Student: The target is a VOC family protein from Bacillaceae.

Target sequence: MIKGIAHTAFIVEDMEASLHFYCNVLGLEHAFNVQKDNGEPWIEYVKAAPRQYIELFHGGTPSSGRSPDEAGPHHLCLLVDDVEKTAEQLKSRGVDLDTEPKRGIGKNTQCWLRDPDGNKIELLAPDPASPHNQ

Starting minibinder sequence: MTEEERELARAVREAVERLERGELPDERVARLMKAQLRFALRKALNAGSDPERRRRLFRQAEGYVAYARQMLEEAAQ

Predicted complex (target, then binder):
Amino acid sequence: MIKGIAHTAFIVEDMEASLHFYCNVLGLEHAFNVQKDNGEPWIEYVKAAPRQYIELFHGGTPSSGRSPDEAGPHHLCLLVDDVEKTAEQLKSRGVDLDTEPKRGIGKNTQCWLRDPDGNKIELLAPDPASPHNQ
Amino acid sequence: MTEEERELARAVREAVERLERGELPDERVARLMKAQLRFALRKALNAGSDPERRRRLFRQAEGYVAYARQMLEEAAQ
Repeated sequence: MIKGIAHTAFIVEDMEASLHFYCNVLGLEHAFNVQKDNGEPWIEYVKAAPRQYIELFHGGTPSSGRSPDEAGPHHLCLLVDDVEKTAEQLKSRGVDLDTEPKRGIGKNTQCWLRDPDGNKIELLAPDPASPHNQ
Repeated sequence: MTEEERELARAVREAVERLERGELPDERVARLMKAQLRFALRKALNAGSDPERRRRLFRQAEGYVAYARQMLEEAAQ
């Protein structure tokens, strides 16, 4: 039986830029790494929550990005306590948000940004009235 | 290279040089910030012909330059 989502994964072009973004800018923990059989770095694990990780694979090649309608991965959503407060914190750390926080009455607040490789990230705060809060 | 591109590259170079001189005492943070600045600049300079993608990448690189300047200013106090 499926228990939940354990991790999501990205292949990244510049690991130091990505680690800075996920760990220093977003504030997540760089938990551990996994090496290839030859001892070279392979995967860096960033902890998002207990037993939930973002895997960053070394060795990505340059990408110009995907068309908005291209089938494939769309985004990563990260749960935060307060989207407005988090968005202000991230802007003070140099992040250019794709969208400012939006709040609907009785609905979750959300905003959007991108990681260094252009992967879309949604920030979402729970609202007691929202279906996401089940 | 456009004037906008030259200005961004100059701003990144200046911030990186200050980090290389050790003006930020946390050496690991300085190293990672240099990587962030260089990568953001490279993405912006290689944005291609899509004006919206190009503007987004420029704004992102400018945001990281501003952050680096803030960190360097705070370290000087």

Tutor: Every structure and binding outcome here is predicted by a model, not measured.

Student: In the first round, does the binder substitution Arg56Lys do anything to binding at all?

Tutor: Yes, it is predicted to strengthen it. Arg56, on the binder's third helix, lies against the target's Arg114, putting like charges together. Lysine instead forms salt bridges with target Asp96 and Asp98 and a hydrogen bond to the Asp96 backbone, so repulsion probably gives way to attraction. Elsewhere, binder Arg28 gains a hydrogen bond to target His30. This design becomes the parent, on which further substitutions are made.

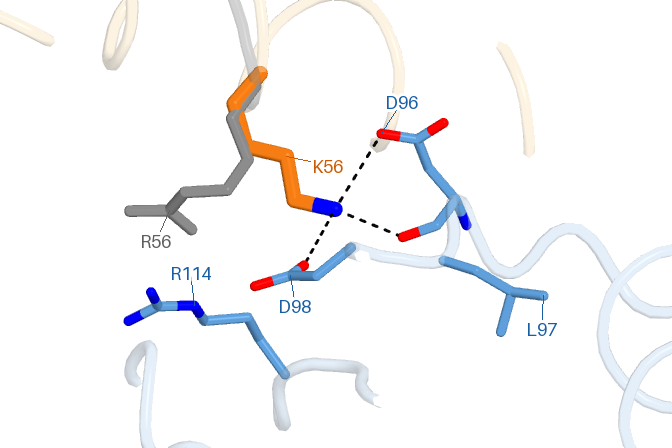
Arg56Lys near target Asp96, Asp98 and Arg114, with the old side chain gray, the new one orange and target residues blue. These views use one predicted model apiece and draw its polar contacts as dashes; the text follows the consensus of the predictions, so the two can differ.

Student: Is Arg42Tyr likely to be harmful to binding?

Tutor: Yes, it is predicted to be very harmful. Arg42, on the binder's second helix, forms a salt bridge with target Glu13. The variant cannot be placed reliably on the target, plausibly because neutral tyrosine cannot replace that charge pairing.

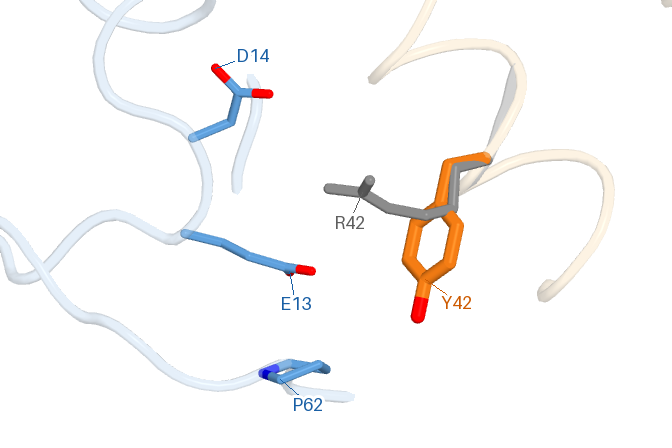
Arg42Tyr overlaid on the parent's pose, near target Glu13, Asp14 and Pro62.

Student: Is Arg59Asp tolerated without loss of affinity?

Tutor: No, predicted affinity falls sharply. Arg59, on the binder's third helix, rests against target Asp96 in a salt bridge. Aspartate would face that acid with another negative charge, which may explain why no dependable binding mode emerges.

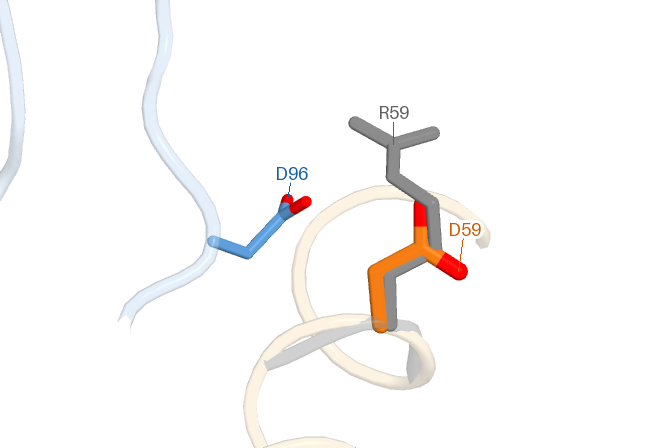
Arg59Asp overlaid on the parent's pose, beside target Asp96.

Student: Say what Gln36Arg does to the interaction with the target.

Tutor: It greatly loosens the modelled interaction. Gln36, on the binder's second helix, lies against target His20 and hydrogen-bonds to it. With arginine the binder's placement becomes uncertain, perhaps because this site accommodates a charge poorly.

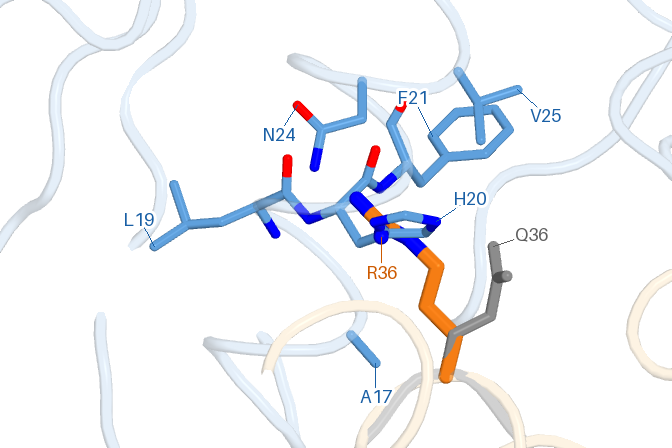
Gln36Arg overlaid on the parent's pose, near target Ala17, His20, Phe21 and Val25.

Student: Would ordering Leu32Glu give me a better binder than I have now?

Tutor: No, a far worse one is predicted. Leu32, on the binder's second helix, sits against target Glu16 and His20. Glutamate forms a salt bridge with target Lys120, but with the binder docked differently. A new salt bridge need not be progress when the original arrangement is lost.

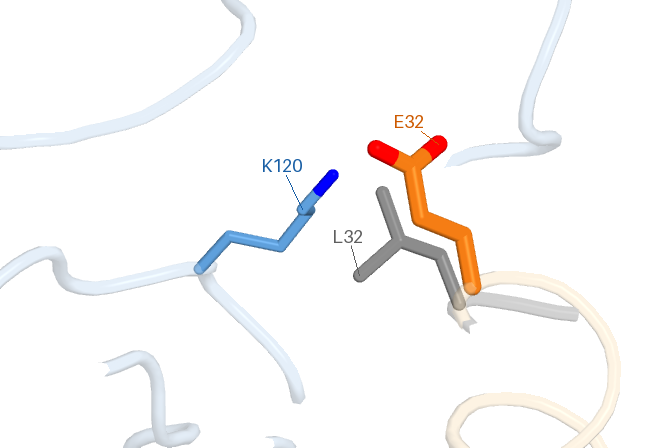
Leu32Glu near target Lys120, with the parent overlaid on the variant's pose.

Student: Tell me if Leu32Tyr compromises binding.

Tutor: Yes, predicted binding is badly compromised, and no trustworthy complex emerges. Tyrosine offers plenty of nonpolar surface, but its long, rigid ring may not fit where leucine meets target Glu16 and His20.

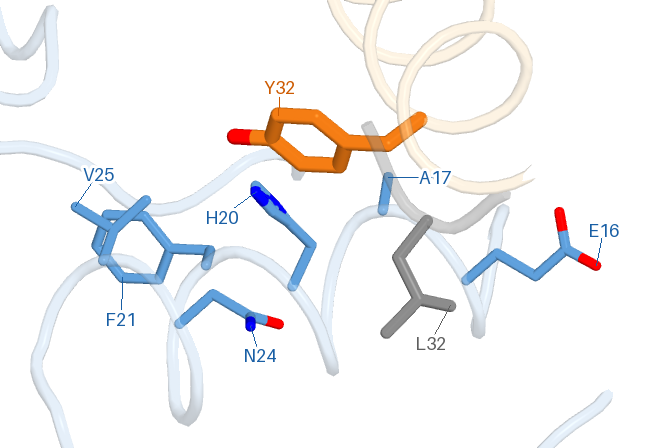
Leu32Tyr with target Glu16, His20 and Asn24.

Student: Does Ala35Leu do anything to binding at all?

Tutor: Yes, it is expected to weaken it greatly. Ala35, on the binder's second helix, tucks its methyl group against target Glu16. Leucine leaves the docking unresolved, suggesting that the helices approach too closely here for a larger side chain.

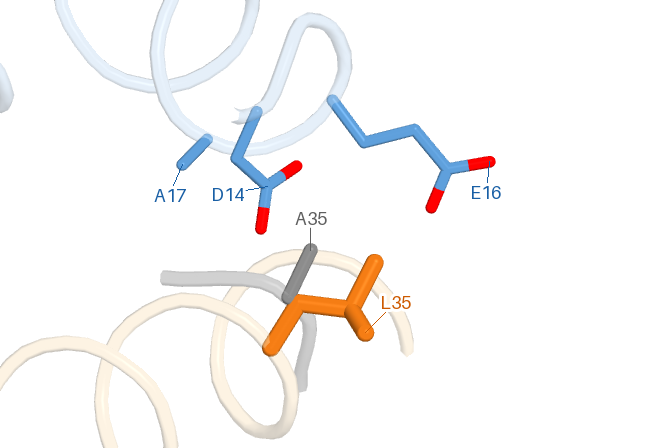
Ala35Leu with target Asp14, Glu16 and Ala17.

Student: Is Lys43Val likely to be harmful?

Tutor: Yes, severely so in the prediction, with no reliable placement. Lys43, on the binder's second helix, only grazes target Pro116 and Asp117, so its contacts don't explain this. Losing positive charge near an acidic surface could matter, as could valine's weaker tendency to form helices.

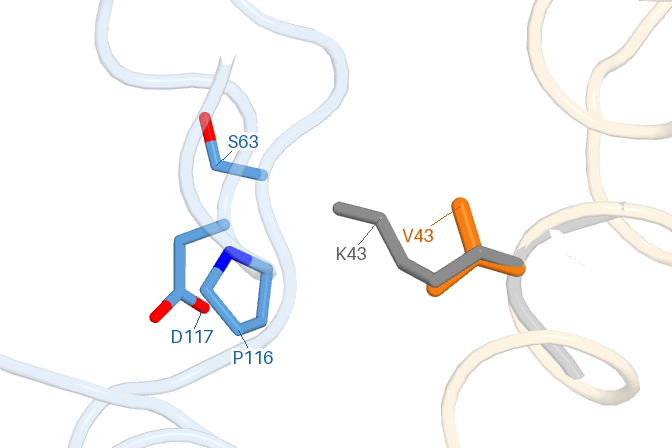
Lys43Val overlaid on the parent's pose, near target Ser63, Pro116 and Asp117.

Student: Is Arg28Leu tolerated without loss of affinity?

Tutor: No, much of the predicted affinity is lost, and the bound arrangement is uncertain. Arg28, early in the binder's second helix, hydrogen-bonds to His30 on a target strand. Leucine's shorter, nonpolar side chain cannot make that bond, which is a possible cause.

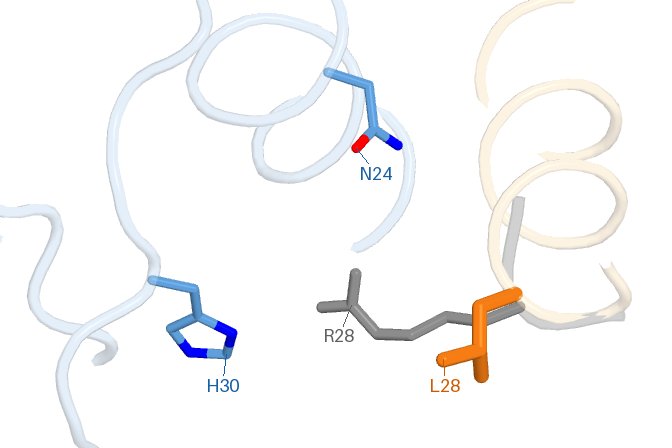
Arg28Leu overlaid on the parent's pose, near target Asn24 and His30.

Student: Say what Ala35Arg does to the interaction.

Tutor: It loosens it greatly in the model. Arginine keeps alanine's contact with target Glu16 and adds salt bridges to it and to target Asp14. Binder Lys43 also pairs with target Glu13, and binder Arg53 hydrogen-bonds to the backbone of target Ser63. However, binder Arg28, Leu32 and Met33 lose their respective contacts with target His30, Glu16 and His20. Together with the leucine result, this suggests that bulk at position 35 disturbs how the helix sits, even when the charge is complementary.

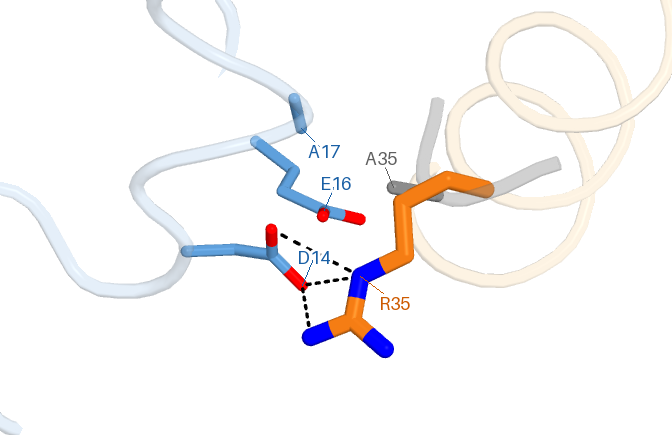
Ala35Arg with target Asp14, Glu16 and Ala17.

Student: Would ordering Val29Phe give me a better binder than I have now?

Tutor: Yes, a better one is predicted. Val29, on the binder's second helix, hardly reaches target His20 and Asn24. Phenylalanine lies against both, and binder Leu32 gains contact with target Leu19. The larger ring seems to fill space that valine leaves open. The parent now carries Val29Phe/Arg56Lys.

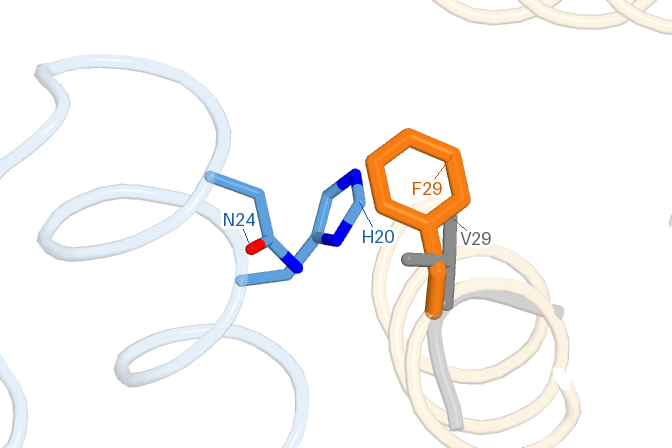
Val29Phe with target His20 and Asn24.

Student: Tell me if Tyr67Trp compromises binding.

Tutor: Yes, modelled binding suffers heavily. Tyr67, on the binder's third helix, leans on target Arg93. Tryptophan yields no convincing complex, so being aromatic is apparently not enough; its broader ring system may fit poorly.

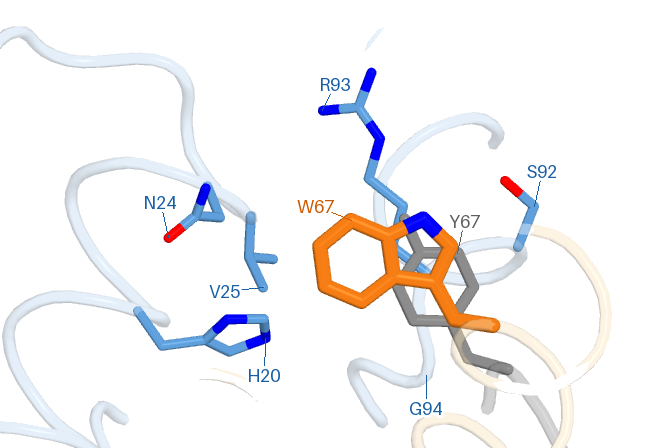
Tyr67Trp with target Ser92, Arg93 and Gly94.

Student: Does Gln36Leu do anything to binding at all?

Tutor: Not really, it is predicted to be neutral. Leucine gives up the hydrogen bond to target His20 but still touches that residue, along with target Ala17 and Pro116. Binder Met33 gains a backbone hydrogen bond to target His20, and binder Phe39 reaches target Asp117. These gains apparently offset the loss. The parent keeps Gln36.

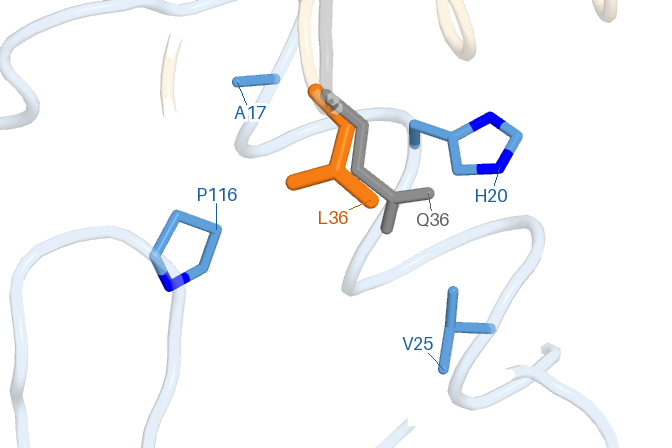
Gln36Leu with target Ala17, His20 and Pro116.

Student: Is Phe39Leu likely to be harmful to binding?

Tutor: No, it is expected to be neutral. Phe39, on the binder's second helix, covers target Glu13, Asp14, Ala17 and Pro116. Leucine retains the contacts with Ala17 and Pro116, which may be the essential nonpolar part. Binder Ala35 also gains contact with target Ala17, and binder Lys43 a salt bridge with target Glu13. The parent keeps Phe39.

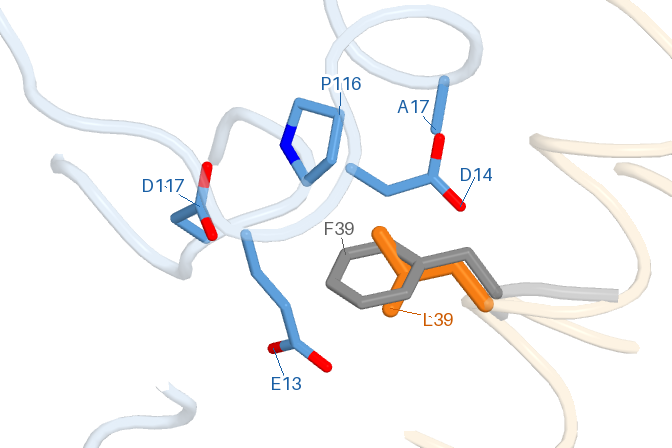
Phe39Leu with target Glu13, Asp14, Ala17 and Pro116.

Student: Is Arg28Val tolerated without loss of affinity?

Tutor: No, computed affinity drops steeply, and the binder finds no clear position. Like leucine, valine removes both the positive charge and the hydrogen bond to target His30, so these rounds cannot separate the two effects.

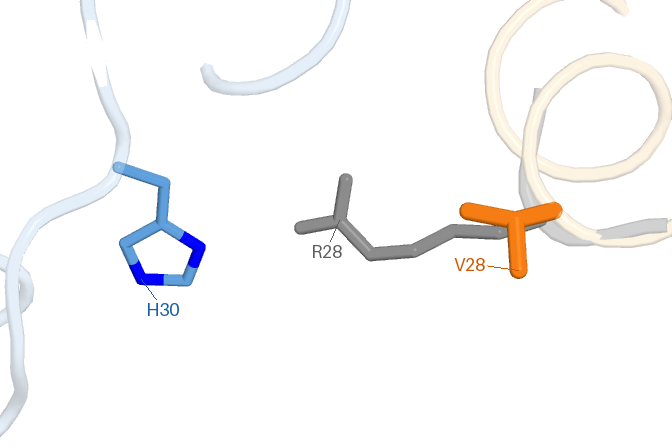
Arg28Val overlaid on the parent's pose, beside target His30.

Student: Say what Phe29Met does to the interaction.

Tutor: It loosens the predicted interaction. Methionine still touches target Asn24 but no longer His20, and binder Leu32 loses target Leu19. Since valine also does less well than phenylalanine, a broad ring against target His20 seems useful.

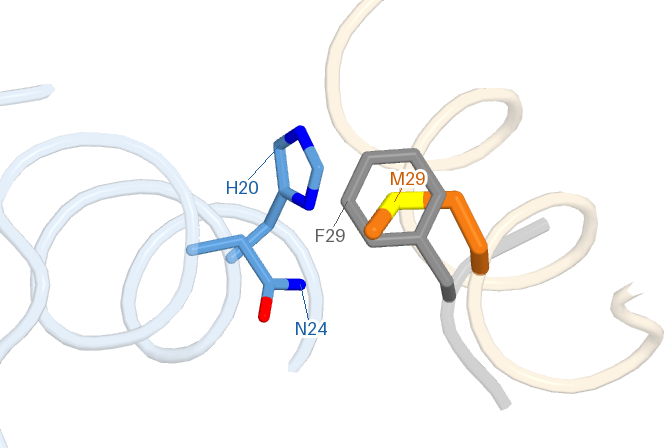
Phe29Met with target His20 and Asn24.

Student: Would ordering Leu32Pro give me a better binder?

Tutor: No, a worse one is predicted. Leucine spans target Glu16, Leu19 and His20, whereas proline keeps only His20, and binder Arg28 loses its hydrogen bond to target His30. Proline's shorter reach and tendency to distort helices could both contribute.

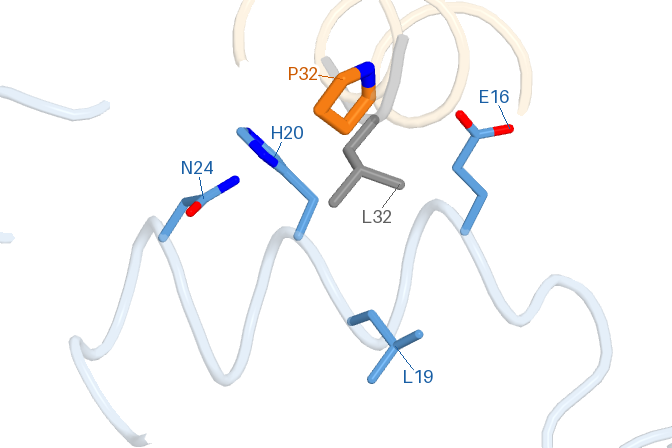
Leu32Pro with target Glu16, Leu19 and His20.

Student: Tell me if Gln36Trp compromises binding.

Tutor: No, predicted binding stays about the same. Tryptophan lacks glutamine's hydrogen bond but lies against target Ala17, His20 and Val25. Binder Met33 gains a backbone hydrogen bond to target His20 and binder Phe39 meets target Asp117, while binder Leu32 loses target Leu19. There seems to be room here, so size alone is unlikely to explain the arginine result. The parent is unchanged.

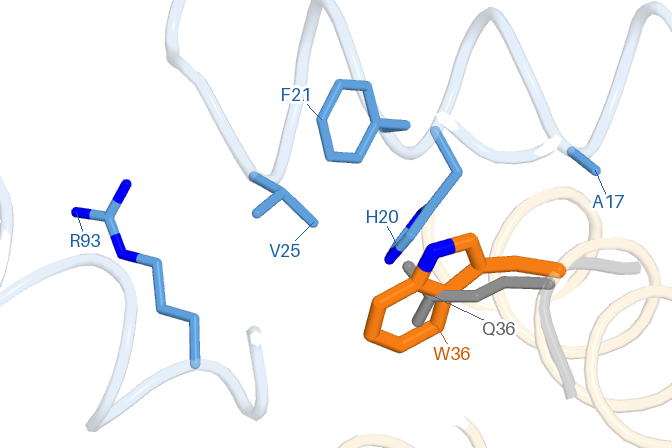
Gln36Trp with target Ala17, His20 and Val25.

Student: Does Gln36Glu do anything to binding at all?

Tutor: Yes, it weakens predicted binding drastically, leaving no credible docking. Glutamate is nearly the shape of the glutamine that bonds to target His20, but it is charged and lacks the amide's hydrogen-bond donor. Because leucine and tryptophan are tolerated while arginine is not, a charge of either sign in this partly nonpolar site is the likelier problem.

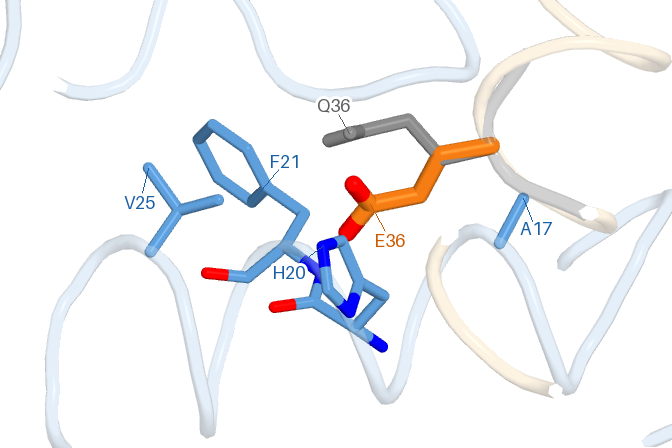
Gln36Glu overlaid on the parent's pose, near target Ala17, His20, Phe21 and Val25.

Student: Which design comes out best overall?

Tutor: Val29Phe/Arg56Lys, which is predicted to bind far better than the starting design and has a confidently modelled interface.

Final sequence: MTEEERELARAVREAVERLERGELPDERFARLMKAQLRFALRKALNAGSDPERRRKLFRQAEGYVAYARQMLEEAAQ

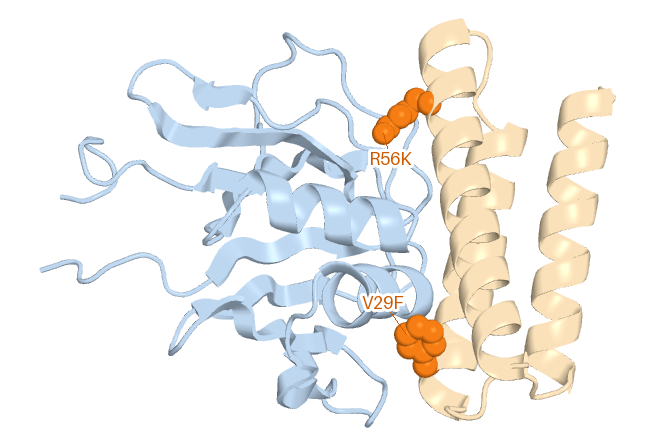
The whole final complex, with the target pale blue, the binder pale orange and the Val29Phe/Arg56Lys side chains as orange spheres.

Student: What does this target want from a binder?

Tutor: The predictions favor a snug, mostly nonpolar second helix flanked by positive charges. Along the target helix from Glu16 to Asn24, they prefer a phenylalanine ring at binder position 29, leucine at 32 and a small alanine at 35, with binder Met33 also touching target His20. Binder position 36 accepts uncharged glutamine, leucine or tryptophan, and 39 accepts phenylalanine or leucine. Around these, binder Arg28 hydrogen-bonds to target His30, while binder Arg31 and Arg42 pair with target Glu16 and Glu13, respectively.

On the binder's third helix, they favor Lys56 and Arg59 facing the target's acidic loop around Asp96, and Tyr67 against target Arg93. Binder Gln60 hydrogen-bonds to that loop's backbone and binder Tyr64 rests on target Gly94 and Val95, though no round tests these, nor binder positions 31 and 33.

In the binder, the predictions argue against bulk at 35, charge at 36, glutamate, tyrosine or proline at 32, tryptophan at 67, and giving up the positive side chains at 28, 42, 43 or 59. Placement matters as well as charge: at 56, they favor a lysine that reaches the target's aspartates over an arginine pressed against its Arg114.